Biochemist: The target is the cytochrome b5 heme-binding domain of Aspergillus niger nitrate reductase [NADPH]: NRIIDLQEFKKNSSDEKPWFIVNGEVYDGTAFLEGHPGGAQSIISSAGIDVSEEFLAIHTQTAKAMMPDYHIGTMD

The starting design is an 83-residue minibinder: MTEQEKENDKEFFALGMPLVGMIVAFKYGKLPLEQMLKNVQQAKIAISAQPASEKQQEVKDHLMEVATELEAKILAKIKEENQ

Predicted structure:
Amino acid sequence: NRIIDLQEFKKNSSDEKPWFIVNGEVYDGTAFLEGHPGGAQSIISSAGIDVSEEFLAIHTQTAKAMMPDYHIGTMD
Amino acid sequence: MTEQEKENDKEFFALGMPLVGMIVAFKYGKLPLEQMLKNVQQAKIAISAQPASEKQQEVKDHLMEVATELEAKILAKIKEENQ
Repeated sequence: NRIIDLQEFKKNSSDEKPWFIVNGEVYDGTAFLEGHPGGAQSIISSAGIDVSEEFLAIHTQTAKAMMPDYHIGTMD
Repeated sequence: MTEQEKENDKEFFALGMPLVGMIVAFKYGKLPLEQMLKNVQQAKIAISAQPASEKQQEVKDHLMEVATELEAKILAKIKEENQ
């Protein structure tokens, strides 16, 4: 499991590689940039941000099972 | 669970992810209001078109409810700024 500090997190949060945080874990949002209407600008808006509150309000427990596929590491 | 239901679950997850970003964009003012409106309206179309089994209908309804509430907030903000 990779441990990520805040400097590394912010450095890797770009329009082309939008990392975001949910409950202290870092995820790569790149896969969501294409294929869905209204998607890229919206995903980029999450880049470099802790979106825990918004994520948990939208996603069910079964949807959370998909998150390991996008996991980068754990915030320090 | 059928293979089609598993595929639908993945698609509903993928439809939810832009909604997370749309709420963030509205909360922090990251995009022009009219662009946010277009984005959420497109998301509603995509959610509405996604096939759902009986078990998946609650997830689909929830995503649509979130998108619809966000749309209403964006429209209200646009109206407020045009006064």

How does it sit on the target?

Structural biologist: Every structure and outcome here comes from computational prediction, with no binding measured. The binder's first helix lays Phe13, Met17, Val20 and Val24 along a largely hydrophobic target surface that includes Phe32, Val51, Phe55 and Ile58. Its second helix meets the target around Pro37 and Gln41, and its third rests against target Ile58.

Biochemist: Call the best design so far the parent. In the binder's first helix, Pro18 touches target Gly39 and Ile43. What does Pro18Val do?

Structural biologist: It is predicted to improve binding, and this design becomes the parent. Valine touches the same residues, while binder Tyr28 reaches target Ile49 and binder Asp9 replaces Lys10 against target Met66. Valine probably suits the helix better, since proline lacks the amide hydrogen for a helical hydrogen bond.

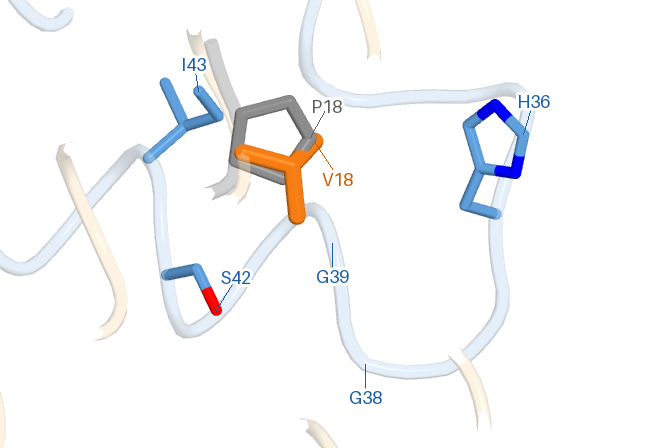
Pro18Val, with the old side chain in gray, the new one in orange, and target residues including Gly39 and Ile43 in blue. Dashes in these pictures mark polar contacts in a single prediction; the text goes by what most predictions agree on, which may be fewer bonds.

Biochemist: Further along that helix, Lys27 forms salt bridges with target Glu53 and Glu54. What about Lys27Arg?

Structural biologist: The edit is predicted to be neutral, so the parent stays. Arginine makes the same bridges, suggesting that either positive side chain suits this acidic patch.

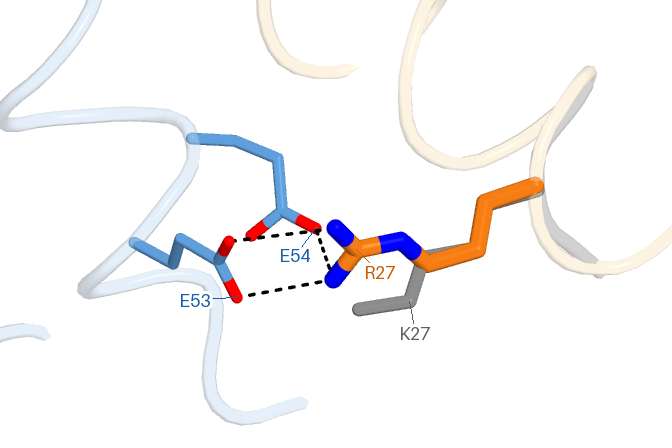
Lys27Arg beside target Glu53 and Glu54.

Biochemist: A turn back, binder Val24 lies against target Val51 and Glu54. How does Val24Asn fare?

Structural biologist: Predicted affinity decreases sharply. Asparagine trades that packing for a hydrogen bond to target Ser46, and binder Lys27 loses its bridge to target Glu53. The polar contact seems a poor replacement for nonpolar packing.

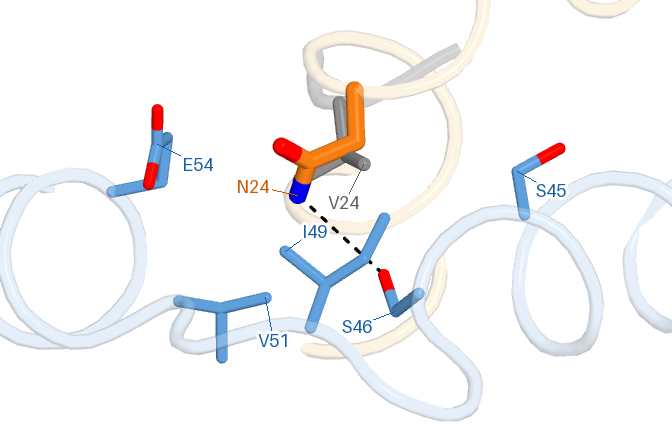
Val24Asn with target Ser46, Val51 and Glu54.

Biochemist: Ser48, in the binder's second helix, has no lasting contact with the target. And Ser48Asp?

Structural biologist: The modelled interaction is essentially unchanged. Aspartate finds no steady partner either, so its charge probably lies too far away to matter.

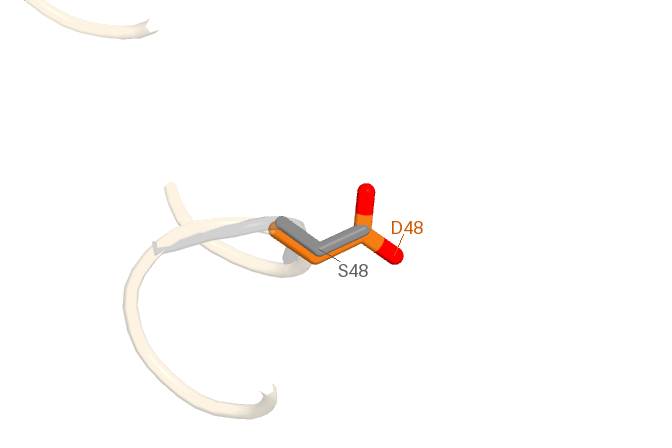
Ser48Asp, with no target residue near enough to be shown.

Biochemist: Back in the first helix, Val20 touches target Val51, Glu54 and Ile58. What happens with Val20Leu?

Structural biologist: It is expected to hurt badly. Leucine keeps those contacts and adds target Phe55, but binder Val18, Ile23 and Val66 lose their respective contacts with target Ile43, Glu54 and Ile58. The longer side chain may wedge the surfaces apart.

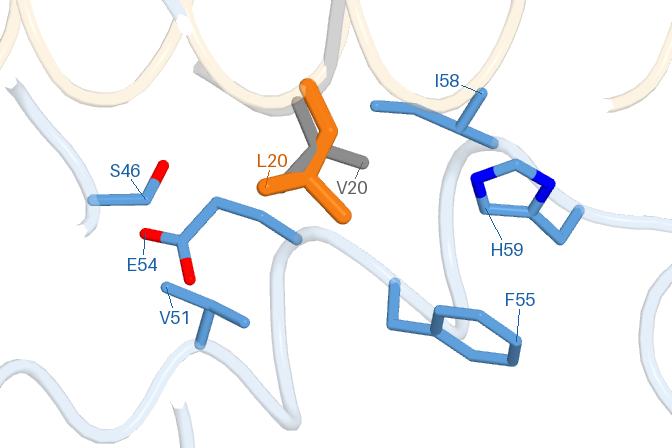
Val20Leu among target Val51, Glu54, Phe55 and Ile58.

Biochemist: Gln35, in the binder's second helix, rests on target Gln41 and hydrogen-bonds to it. What does Gln35Phe do?

Structural biologist: The modelled interaction gets much weaker. The ring still touches Gln41 but cannot make the hydrogen bond, and among other shifts, binder Val18 leaves target Gly39 and Ile43. A rigid aromatic group may fit this polar spot poorly.

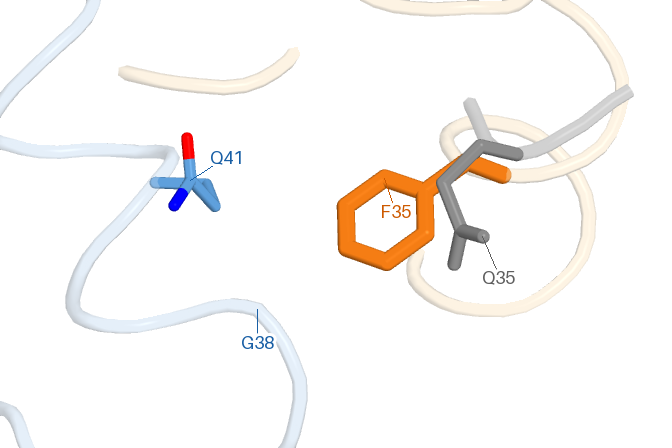
Gln35Phe near target Gly38 and Gln41.

Biochemist: The parent still has Val24 against target Val51 and Glu54. What about Val24Ala?

Structural biologist: That is predicted to be strongly deleterious. Alanine touches target Ser46 instead. Since asparagine gives up the same packing, valine's nonpolar bulk is probably what this site needs.

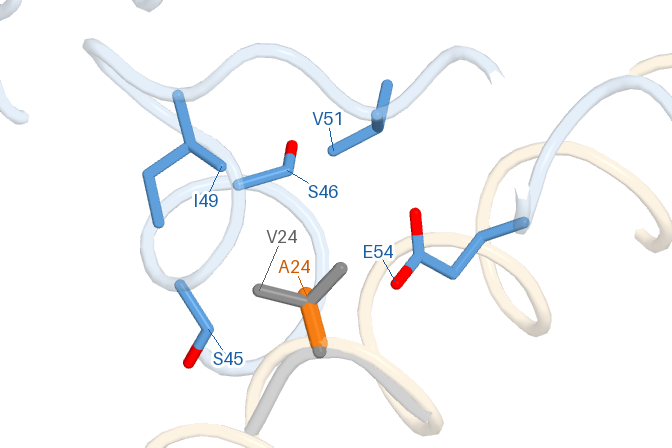
Val24Ala with target Ser46, Val51 and Glu54.

Biochemist: Phe13, in the binder's first helix, nestles among target Phe32, Phe55, His59, Ala63, Met66, Met67 and Tyr70. How does Phe13Tyr fare?

Structural biologist: It is predicted to impair binding severely. Tyrosine gains a hydrogen bond from its backbone to target His59 but loses Met67. Its hydroxyl is probably costly to accommodate in this mostly hydrophobic pocket.

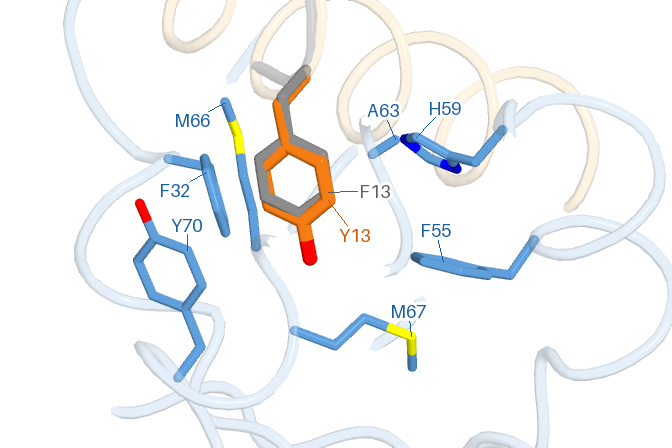
Phe13Tyr among target Phe32, His59, Met66, Met67 and Tyr70.

Biochemist: In the binder's third helix, Val66 leans on target Ile58. What comes of Val66Lys?

Structural biologist: Predicted affinity increases, and the edit joins Pro18Val in the parent. Lysine still touches Ile58, binder Leu19 now does too, and binder Val24 reaches target Ile49. No salt bridge appears, so the gain may reflect lysine's greater helix preference, with its aliphatic stem preserving the packing.

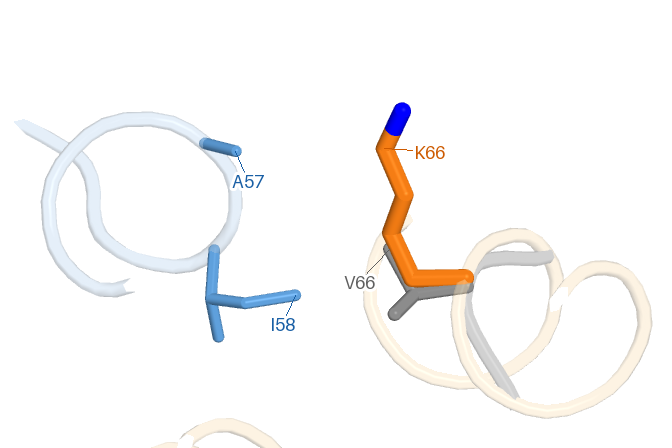
Val66Lys beside target Ala57 and Ile58.

Biochemist: Ala14, in the binder's first helix, touches target Phe32. And Ala14Leu?

Structural biologist: It is expected to hurt. Leucine reaches nothing beyond Phe32, while binder Val18 loses target Ile43. The added bulk may nudge the helix out of place.

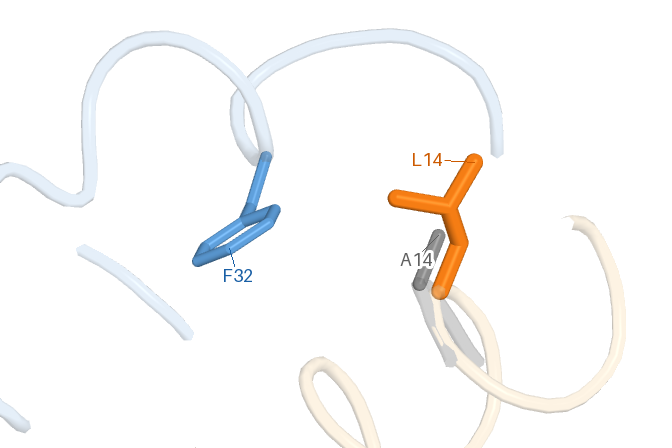
Ala14Leu next to target Phe32.

Biochemist: Nearby, binder Gly16 just grazes target Ile58 and His59. What does Gly16Leu do?

Structural biologist: The modelled interaction gets weaker. Leucine meets target Phe55, Ile58, His59 and Ala63, but binder Phe13 and Met17 both lose contact with His59, including Met17's backbone hydrogen bond. Filling this space seems to displace more useful interactions.

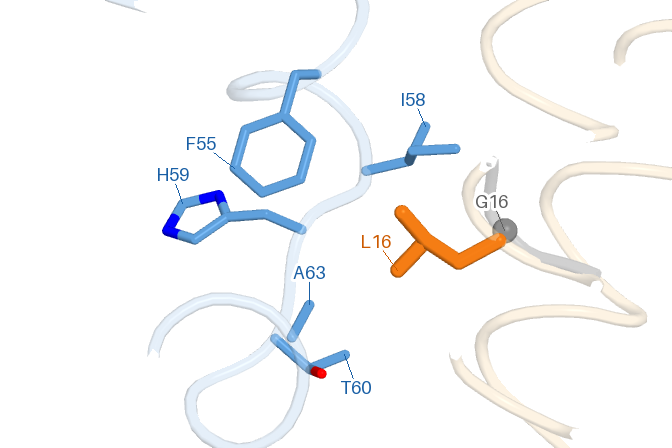
Gly16Leu with target Phe55, Ile58, His59 and Ala63.

Biochemist: Earlier in that helix, Lys10 only brushes target Met66. What about Lys10Arg?

Structural biologist: Predicted affinity stays about level. Arginine's contact with Met66 is equally faint, so neither residue appears to contribute much.

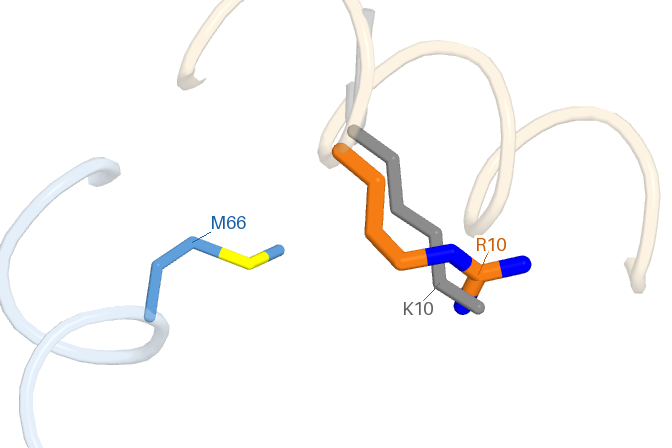
Lys10Arg near target Met66.

Biochemist: Ala46, in the binder's second helix, is just within reach of target His36. How does Ala46Gln fare?

Structural biologist: It is expected to make little difference and is not kept. Glutamine settles against His36, as do binder Glu11 and Val18, while binder Val24 loses target Ile49. The gains and the loss may offset each other.

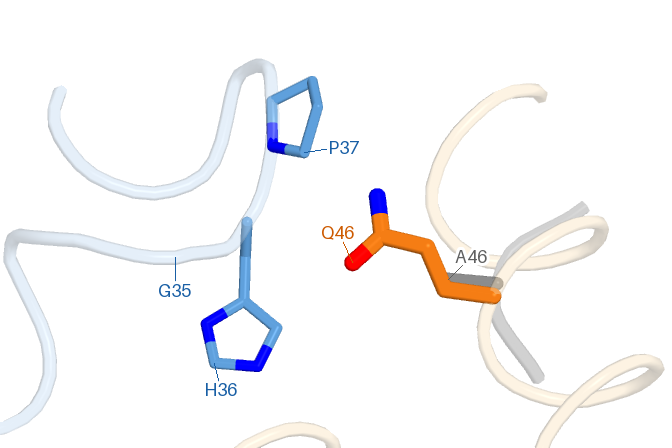
Ala46Gln beside target Gly35, His36 and Pro37.

Biochemist: The parent's Phe13 now contacts target Phe32, His59, Ala63, Met66, Met67 and Tyr70. What happens with Phe13Leu?

Structural biologist: The edit is predicted to be beneficial and is carried into the parent. Leucine keeps Phe32, Ala63, Met66 and Tyr70, and binder Asp9 comes against target Thr62 and Met66. Leucine has fewer partners, so its contacts alone don't explain the gain. Given the tyrosine result, a compact nonpolar side chain may simply fit more comfortably.

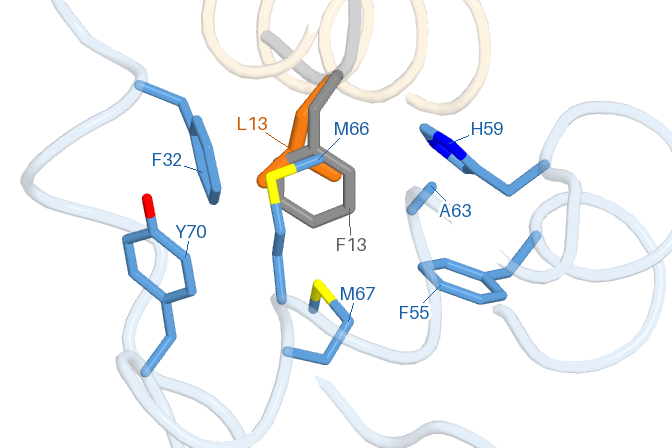
Phe13Leu among target Phe32, Ala63, Met66 and Tyr70.

Biochemist: A turn along, binder Met17 lies against target Phe20, Phe32, Phe55 and His59, with its backbone hydrogen-bonded to His59. And Met17Trp?

Structural biologist: Predicted affinity decreases steeply. Tryptophan keeps all of that and adds target Val51 and Met67, but binder Val24 shifts from target Ile49 and Val51 to Ser46. The rigid ring probably pushes the helix aside, whereas flexible methionine can adapt to the pocket.

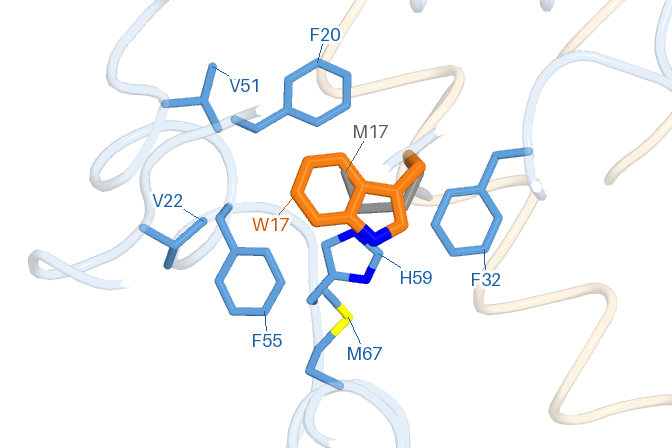
Met17Trp among target Phe20, Phe32, Val51, Phe55, His59 and Met67.

Biochemist: Binder Gln35 still touches target Gln41, though without the hydrogen bond in this parent. What does Gln35Lys do?

Structural biologist: It is predicted to be neutral. Lysine keeps the contact with Gln41, although binder Leu31 loses its own. Together with the phenylalanine result, this suggests that a flexible, polar side chain matters more than one particular hydrogen bond.

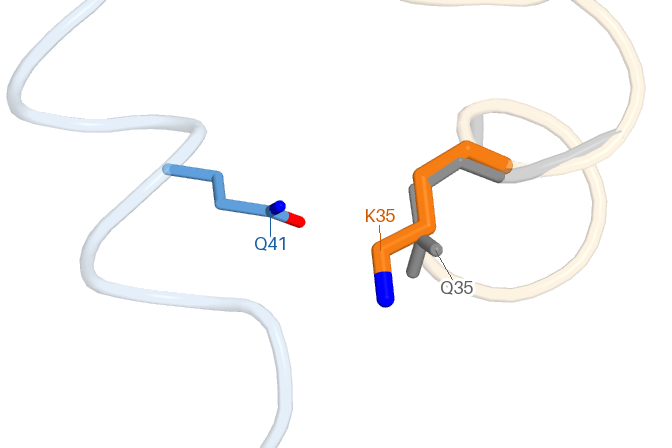
Gln35Lys beside target Gln41.

Biochemist: Asp9, in the binder's first helix, rests against target Thr62 and Met66. What about Asp9Asn?

Structural biologist: The modelled interaction is about as strong as before, so aspartate stays. Asparagine retains Thr62 and loses Met66, which suggests that neither that contact nor the negative charge is essential.

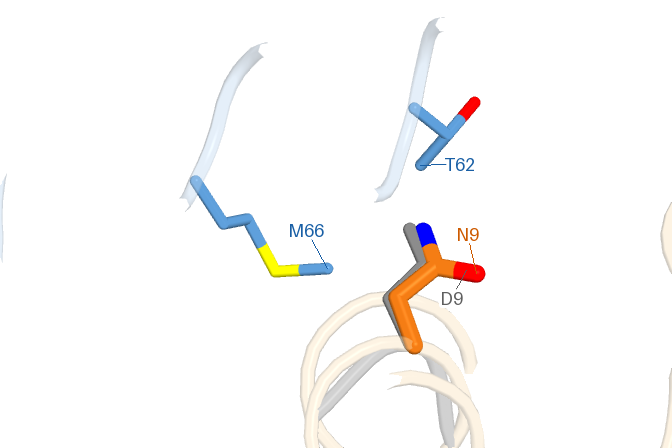
Asp9Asn with target Thr62 and Met66.

Biochemist: Which design is best overall?

Structural biologist: The one combining Phe13Leu, Pro18Val and Val66Lys, whose modelled interaction is much stronger than the starting design's and whose interface is predicted with confidence: MTEQEKENDKEFLALGMVLVGMIVAFKYGKLPLEQMLKNVQQAKIAISAQPASEKQQEVKDHLMEKATELEAKILAKIKEENQ

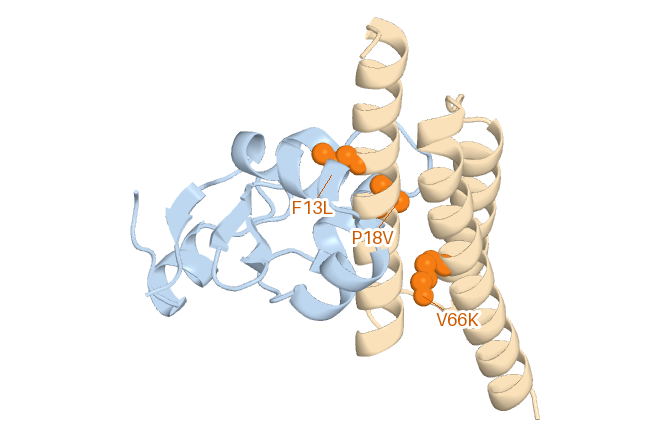
The final complex, with the target in pale blue, the binder in pale orange, and the side chains from Phe13Leu, Pro18Val and Val66Lys as orange spheres.

Biochemist: So what does this target want from a binder?

Structural biologist: The predictions favor a first helix with nonpolar side chains of closely matched size. Binder Leu13 sits among target Phe32, Ala63, Met66 and Tyr70, and flexible binder Met17 meets target Phe20, Phe32 and Phe55. Valine is favored at binder position 18 against target Ile43, and at 20 and 24 around target Val51. Binder positions 14 and 16 fare better kept small.

Around that core, the predictions accept lysine or arginine at binder position 27, facing target Glu53 and Glu54, and glutamine or lysine at 35, beside target Gln41. They prefer lysine to valine at binder position 66, against target Ile58, and are indifferent to the edits at 9, 10, 46 and 48.

On the binder, they disfavor proline at 18, tyrosine at 13, a smaller or polar residue at 24, an aromatic ring at 35, and extra bulk at 14, 16, 17 or 20. Larger side chains along this helix often gain contacts of their own while costing their neighbors theirs, so the predictions favor the size that keeps the whole helix seated.